Mutations in a minibinder against an archaeal nucleotidyltransferase domain

A phenylalanine on a helix of the target, followed along that helix by two leucines and several glutamines, was the most distinctive residue of the site examined here. The target was a polymerase beta nucleotidyltransferase domain-containing protein from a Thermoprotei archaeon, and the binder was a helical miniprotein of 71 residues. All structures and binding outcomes were predicted by computer, and none was measured.

Target sequence: MFREIGKAHYIPPEEKKKIVEKIRRVLSTEENIVFATIFGGFLENRAVHDIDIAVYLAKITDFLEDQLWAQKLSQKLSKTIKLPVDIIILNYAPLWLTYRALKNKIILVDKNPILRTQLYLTAIDNKTIATIHSTPHKKNPKHQSNSTHTA

Starting binder sequence: MLSKEEIEEIVEKYEDPEDFLEWFEKNLDKLSKEDLIEFARIYSEMNKDLHPGSPHMKAFKEVLKGIVKIQ

A model of the two together, with the target as the first chain:
């Protein structure tokens, strides 16, 4: 029973499995999703505030339109599973977030495992370069270099 | 219904995302769907290069939620 948005909820493992299957069923109808994962706190044995879902789209159209699509999908999922859902579109995400979404995950949709693996390897290479630089982006509130180009 | 210029003035006035969200919560009932779409358009251009977890992206997501709620 989930009473308030934003409150942390402990979810037993068997209920987590049911939630995952419900999410998979909803996402299976989305033709534009190439792969999708759950990442973040849902994977840990602790209370969670929401469910973080990463999606990678076969075709992107417009940043606003794609974000509206994601918001509509998150609302549909939230109603289905009775938990807040946050959808992150990896096509627009910085590589450090892509790394987090693909390193420890539950796979929801995986129509192109080669692409998913290639993207993860790209994100690893980015992390390795940042580590060698001696001041990794552990404190990276500044935003900037991901503005308009990059991978 | 607000003009495009009025919407731009509101975004400029409430440059701090927390100030915008406070204004937005108080005024959502007065905004048309078209107003919300224009807010979202302005925020998408300001925020497309920002991290998904930034305060500005959080404000953008609240506008998106408003659009979906009305529909």
């Amino acid at each position: 029973m989930f009473r308030e948005i934003g409150k942390a909820h402990y979810i037993p493992p068997e209920e987590k499995k049911k939630i995952v299957e419900k999410i998979r069923r909803v996402l299976s109808t989305e033709e534009n999703i190439v792969f999708a994962t759950i990442f973040g706190g849902f994977l840990e044995n602790r209370a969670v505030h929401d469910i973080d879902i990463a999606v990678y789209l076969a075709k992107i159209t417009d940043f606003l339109e794609d974000q509206l699509w994601a918001q509509k999908l998150s609302q549909k999922l939230s109603k289905t599973i009775k938990l807040p859902v946050d959808i992150i579109i990896l096509n627009y995400a910085p590589l450090w977030l892509t790394y987090r979404a693909l390193k420890n995950k539950i796979i929801l949709v995986d129509k192109n495992p080669i692409l998913r693996t290639q993207l993860y390897l790209t994100a690893i290479d980015n992390k390795t370069i940042a580590t060698i630089h001696s001041t990794p982006h552990k404190k990276n509130p500044k935003h900037q270099s991901n503005s308009t180009h990059t991978a | 219904m607000l003009s495009k210029e009025e919407i731009e003035e509101i975004v400029e006035k409430y440059e701090d995302p927390e100030d915008f969200l406070e204004w937005f919560e108080k005024n959502l009932d007065k905004l048309s769907k078209e107003d919300l779409i224009e807010f979202a358009r302005i925020y998408s251009e300001m925020n497309k290069d920002l991290h998904p977890g930034s305060p500005h992206m959080k404000a953008f997501k609240e506008v998106l939620k408003g659009i979906v709620k009305i529909q």

In the starting model, the binder's third and fourth helices lay against the target helix running from Phe63 to Gln75. The loop between them reached target Trp96 and Leu97, and binder Lys61 formed a salt bridge with target Asp86. Each mutant was made from, and compared with, the best design up to that point, termed the template. All mutations were in the binder.

With p.Glu62Leu, the binder was predicted to bind the target much as before. This position in the fourth helix made no steady target contact as either glutamate or leucine, so the added hydrophobic surface had no evident partner. The modelled pose shifted, but the template was unchanged.

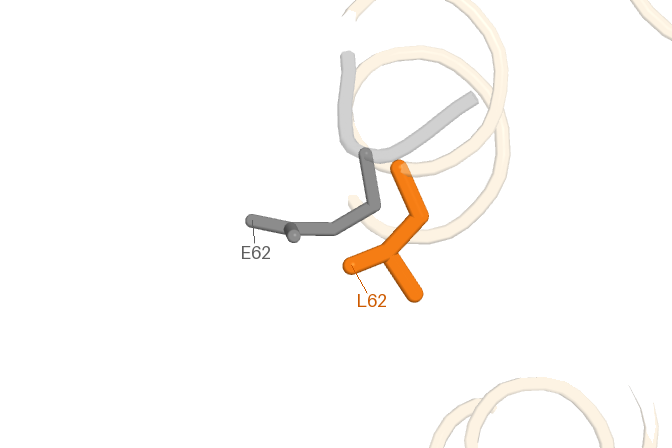
The p.Glu62Leu site, with the old side chain in gray and the new in orange; target residues, blue in these close-ups, are too distant to appear. These views use one predicted model apiece and draw its polar contacts as dashes; the description keeps to bonds found in a majority of the models.

Once p.Arg41Val and p.Leu64Asn were introduced, the binder was expected to bind more loosely. Arg41, in the third helix, had rested against target Leu64, while the binder's own Leu64, in the fourth, had lain among target Gln67, Leu68 and Gln71. The mutant could not be placed reliably and was dropped. A shorter side chain at 41 or a polar amide at 64 could each have weakened the packing.

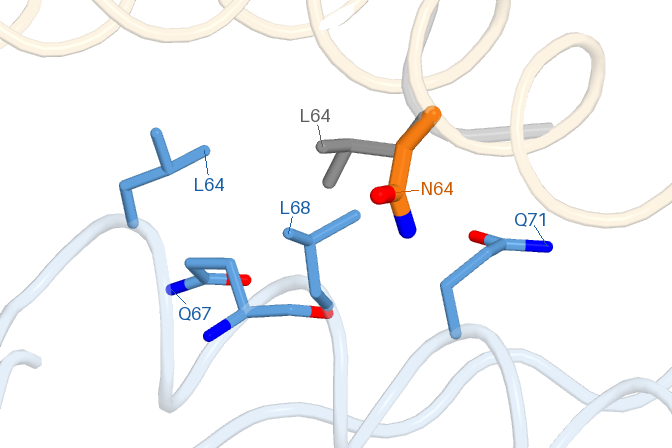
The p.Leu64Asn mutation overlaid on the template's pose, with target Leu64, Gln67, Leu68 and Gln71.

The pair p.Ala40Phe and p.Lys65Gln was a predicted setback for binding. Binder Ala40, in the third helix, had touched target Leu64, and Lys65, in the fourth, had leaned on target Gln71. No dependable pose emerged, and the pair was discarded. A phenyl ring may have been too large for the space around the alanine, although the loss of the lysine could also have mattered.

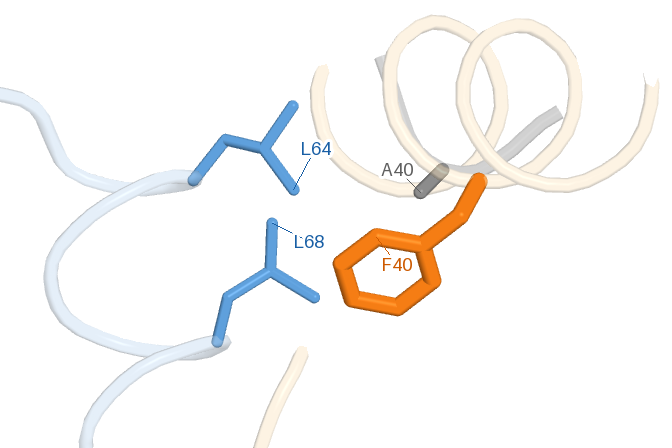
The p.Ala40Phe mutation superimposed on the template's pose, beside target Leu64 and Leu68.

With p.Met57Ala and p.Lys61Glu, the binder ranked below the template in predicted binding. Both positions lay in the fourth helix, where Met57 had only grazed target Phe63 and Lys61 had paired with target Asp86. The mutant's placement was uncertain, and it was not kept. Charge reversal beside an aspartate offered a plausible explanation, but its effect was not separated from that of shortening the methionine.

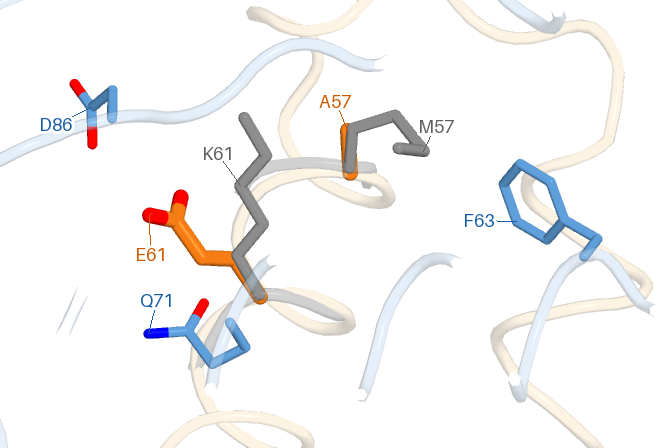
The p.Lys61Glu and p.Met57Ala mutations, with target Phe63, Gln71 and Asp86.

Predicted binding under p.Met57Phe was greatly improved. Whereas the methionine had made only glancing contact with target Phe63, the phenylalanine settled against target Gln67. A rigid, flat ring probably covered this part of the helix better than a flexible chain, since glutamine offers both methylene groups and a planar amide to pack against. This single mutant became the template.

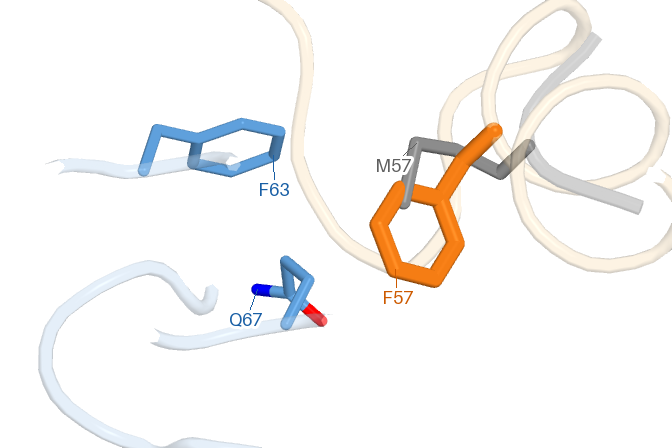
The p.Met57Phe mutation, with target Phe63 and Gln67.

With p.Phe60Met and p.Val68Gly, the binder was predicted to bind far less avidly. In the template's fourth helix, Phe60 had spanned target Phe63, Leu64 and Gln67, and Val68 had met target Gln71 and Lys72. The mutant had no credible pose and was rejected. It lacked a ring at one site and any side chain at the other, and glycine also tends to destabilize helices.

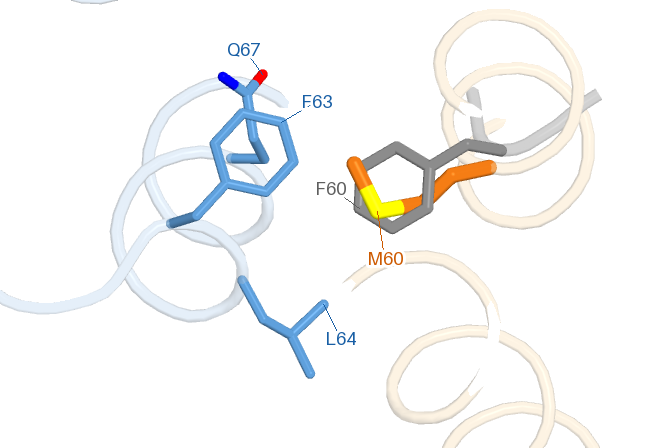
The p.Phe60Met mutation laid over the template's pose, with target Phe63, Leu64 and Gln67.

Once p.Arg41Trp and p.Phe60Leu were in place, the modelled binder held the target much more loosely. Tryptophan at 41 packed against target Leu64, which the arginine had only brushed in this template. Leucine at 60 still met target Phe63 and Leu64 but no longer reached Gln67. The smaller side chain may have left a gap, or the bulky indole may have disturbed the fit. Neither mutation was retained.

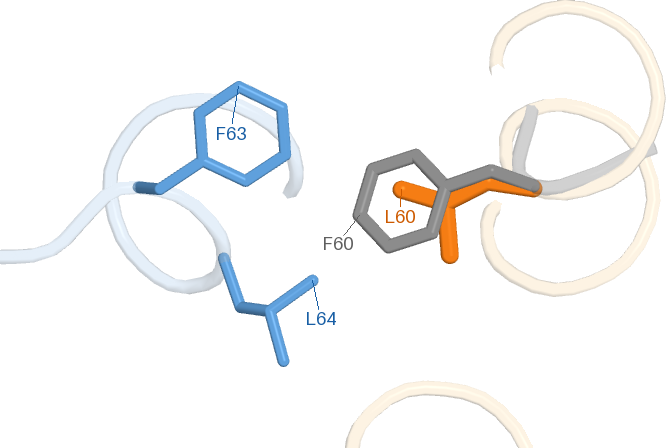
The p.Phe60Leu mutation, with the template binder overlaid on the new pose, beside target Phe63 and Leu64.

Introduced together, p.Phe60Leu and p.Lys61Arg were a severe setback for computed binding. Binder Phe60 had covered target Phe63, Leu64 and Gln67, next to the salt bridge from Lys61 to target Asp86. Arginine preserved the positive charge, yet the mutant could not be positioned with confidence and was set aside. Suspicion fell again on the missing ring, although arginine's different geometry could have contributed.

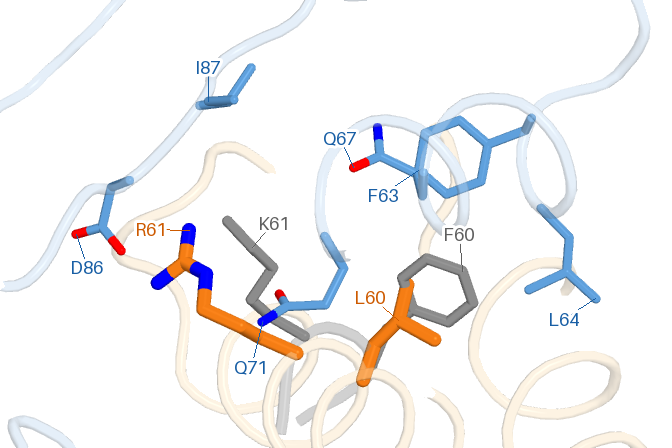
The p.Phe60Leu and p.Lys61Arg mutations, with target residues including Phe63, Leu64, Gln67 and Asp86.

With p.Phe57Ala and p.Phe60Leu, the binder ranked far below the template in the predictions. The two rings, one helical turn apart, had both contacted target Gln67, and without them no reliable pose was found. The template was kept. Every replacement of binder Phe60 had fared very poorly, which suggested a need for an aromatic side chain, though none was tested alone.

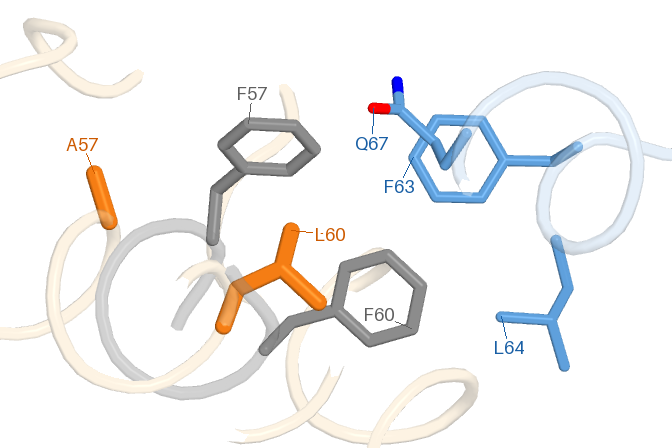
The p.Phe60Leu and p.Phe57Ala mutations, with target Phe63, Leu64 and Gln67.

Under p.His51Lys and p.Lys58Asp, predicted binding was improved. In the binder's loop, His51 had rested on target Pro94, whereas the lysine only skimmed target Tyr92 and Pro94. Position 58, in the fourth helix, had no steady target contact before or after. The contacts did not explain the gain, and neither mutation could be credited individually. Both entered the template.

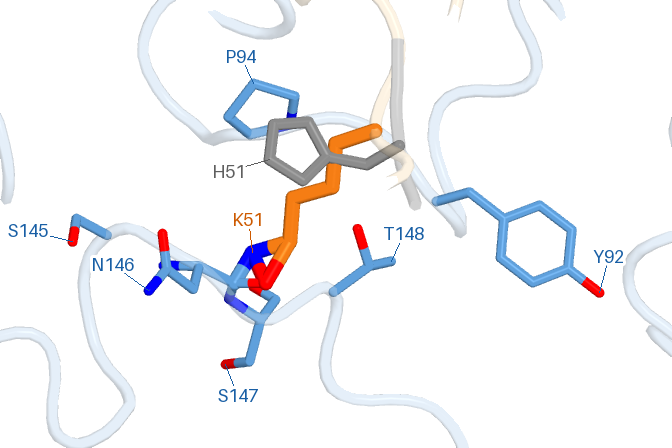
The p.His51Lys mutation, with target Tyr92, Pro94 and the segment from Ser145 to Thr148.

With p.Asp49Trp, the binder was expected to bind less avidly. Neither residue at this loop position made steady contact with the target, so the contacts gave no reason for the decline. Aspartate often stabilizes turns, and a large indole may have altered the loop's shape. Asp49 was retained.

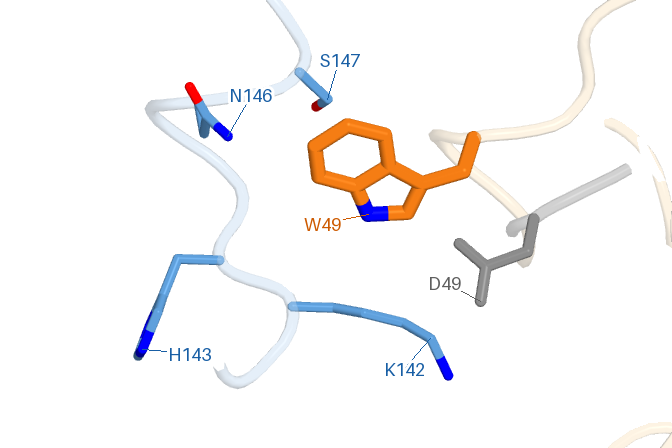
The p.Asp49Trp mutation, with target Lys142, His143, Asn146 and Ser147.

Once p.Arg41Tyr and p.Leu64Phe were introduced, the binder was predicted to bind far more loosely. Binder Arg41 had contacted target Leu64, and binder Leu64 had fitted among target Gln67, Leu68 and Gln71. The mutant lacked a trustworthy pose and was discarded. Phenylalanine kept position 64 hydrophobic, so a mismatch of shape there, or the tyrosine at 41, may have been responsible.

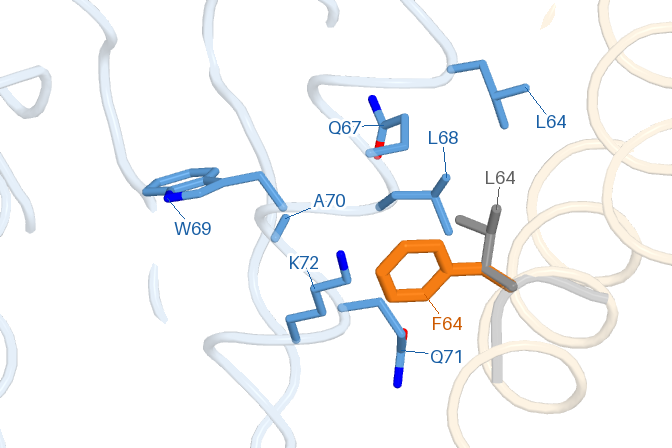
The p.Leu64Phe mutation overlaid on the template's pose, with target residues including Gln67, Leu68 and Gln71.

The combination of p.Lys61Glu and p.Val68Ala was a major setback for predicted binding. Binder Lys61 had bridged to target Asp86, and Val68 had packed against target Gln71, Lys72 and Gln75. No convincing pose remained, and the template stood. Repulsion from the aspartate and the loss of valine's two methyl groups were both plausible causes.

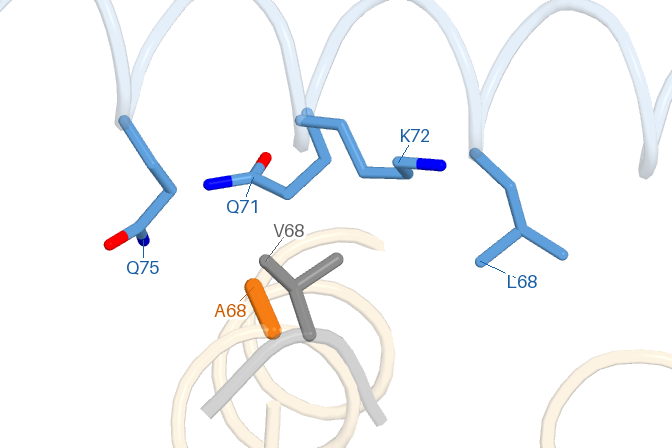
The p.Val68Ala mutation, with target Leu68, Gln71, Lys72 and Gln75.

With p.Leu64Ser and p.Val68Ala, the binder ranked far below the template in modelled binding. These residues occupied successive turns of the fourth helix and had together covered the target helix from Gln67 to Gln75. The mutant could not be placed reliably and was dropped. Shrinking both side chains presumably removed much of a continuous nonpolar ridge.

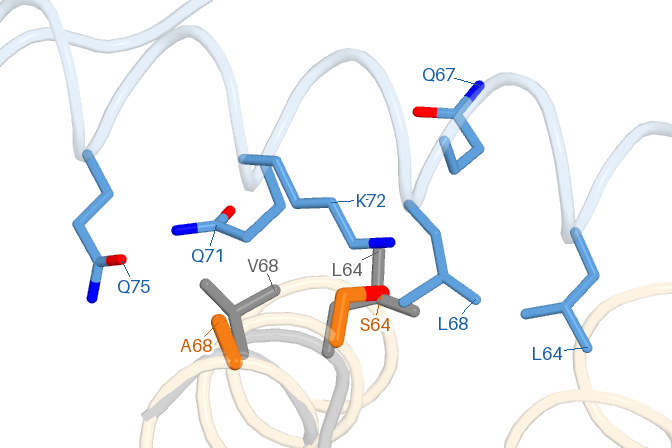
The p.Leu64Ser and p.Val68Ala mutations superimposed on the template's pose, with target residues including Gln67, Leu68, Gln71, Lys72 and Gln75.

Predicted binding under p.Leu64Asn alone was severely impaired. The leucine had nestled against target Gln67, Leu68 and Gln71, and the asparagine mutant, which was not kept, gave no dependable pose. This result isolated the importance of binder position 64. Asparagine is roughly leucine's shape but polar, so the neighboring glutamines apparently served as a packing surface more than as hydrogen-bond partners.

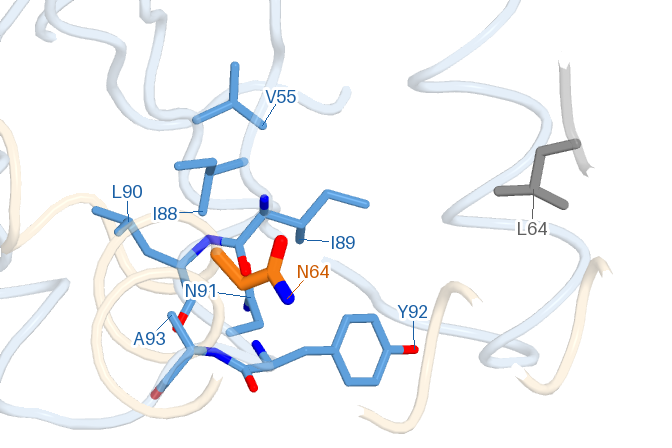
The p.Leu64Asn mutation laid over the template's pose, with target Val55 and the segment from Ile88 to Ala93.

With p.Pro55Ala, the binder was expected to bind about as before. This position, near the start of the fourth helix, had no steady target contact with either side chain. Proline and alanine are both commonly tolerated in the first turn of a helix. The template was unchanged.

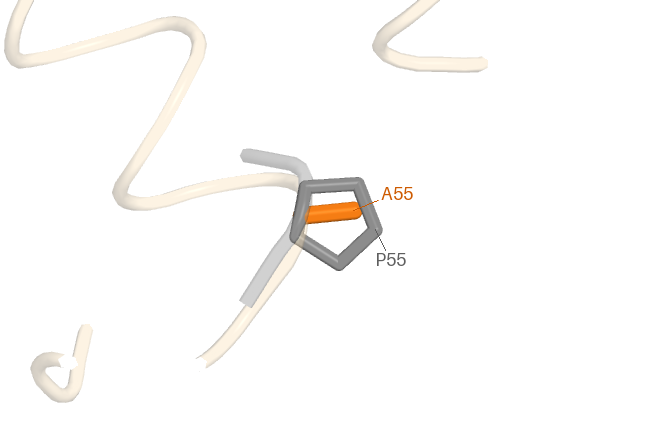
The p.Pro55Ala site, with no target residue near enough to be drawn.

Once p.Lys33Leu and p.Ser44Ile were introduced, the binder was predicted to bind more tightly. Both lay in the third helix, where position 33 made no steady target contact in either form. Ser44 had touched only target Phe63, whereas isoleucine reached both Phe63 and Leu64. Replacing a small hydroxyl-bearing side chain with a branched hydrocarbon suited this nonpolar patch and was the likelier cause, although it was not tested separately. The double mutant became the template.

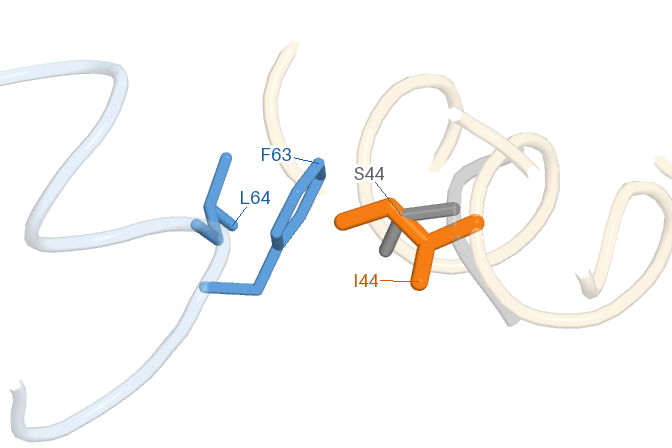
The p.Ser44Ile mutation, with target Phe63 and Leu64.

Introduced into this binder, p.Glu18Tyr was roughly neutral for predicted binding. The position lay in the second helix, away from the interface, and neither glutamate nor tyrosine engaged the target. The mutation was not carried forward.

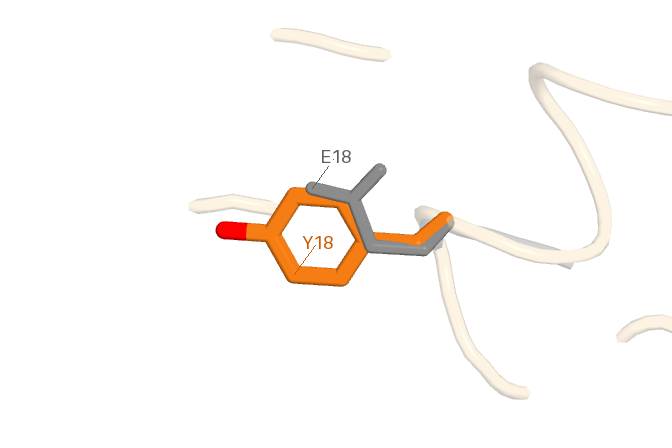
The p.Glu18Tyr site, with no target residue within drawing range.

The best design overall carried p.Lys33Leu, p.Ser44Ile, p.His51Lys, p.Met57Phe and p.Lys58Asp. It was predicted to bind far better than the starting design, and its interface was modelled with confidence.

Final binder sequence: MLSKEEIEEIVEKYEDPEDFLEWFEKNLDKLSLEDLIEFARIYIEMNKDLKPGSPHFDAFKEVLKGIVKIQ

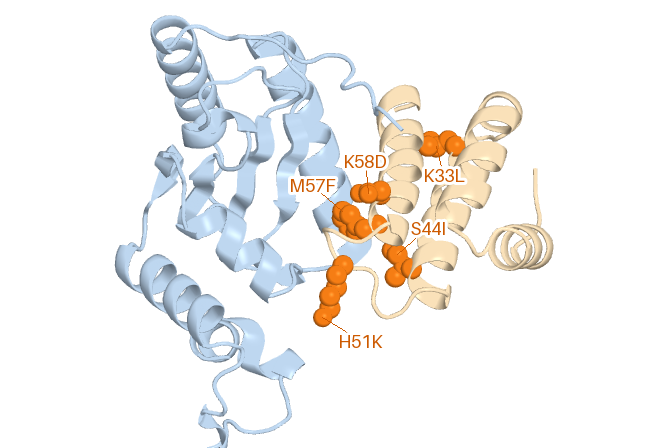
The final complex, with the target in pale blue, the binder in pale orange and side chains differing from the start as orange spheres.

The predictions favored a binder that covered target Phe63, Leu64 and Gln67 with well-fitted nonpolar side chains: phenylalanines at binder positions 57 and 60, isoleucine at 44 and a small alanine at 40. Further along the target helix, they favored binder Leu64 against Gln67, Leu68 and Gln71, and binder Val68 against Gln71, Lys72 and Gln75. Lysine at 61 supplied the positive partner for target Asp86. In the final model, binder Leu50, Pro52, Lys65 and Ile67 added packing, and the binder's terminal Gln71 hydrogen-bonded to target Lys72.

The clearest single-mutation evidence supported an aromatic ring at 57 and argued against a polar residue at 64. Paired mutations, less conclusively, disfavored losing the ring at 60, placing an acid at 61, shrinking 68, replacing Arg41, or putting aromatic bulk at 40 or 64. Single hydrophobic substitutions at positions without target contact brought no predicted gain, and tryptophan at loop position 49 was unfavorable.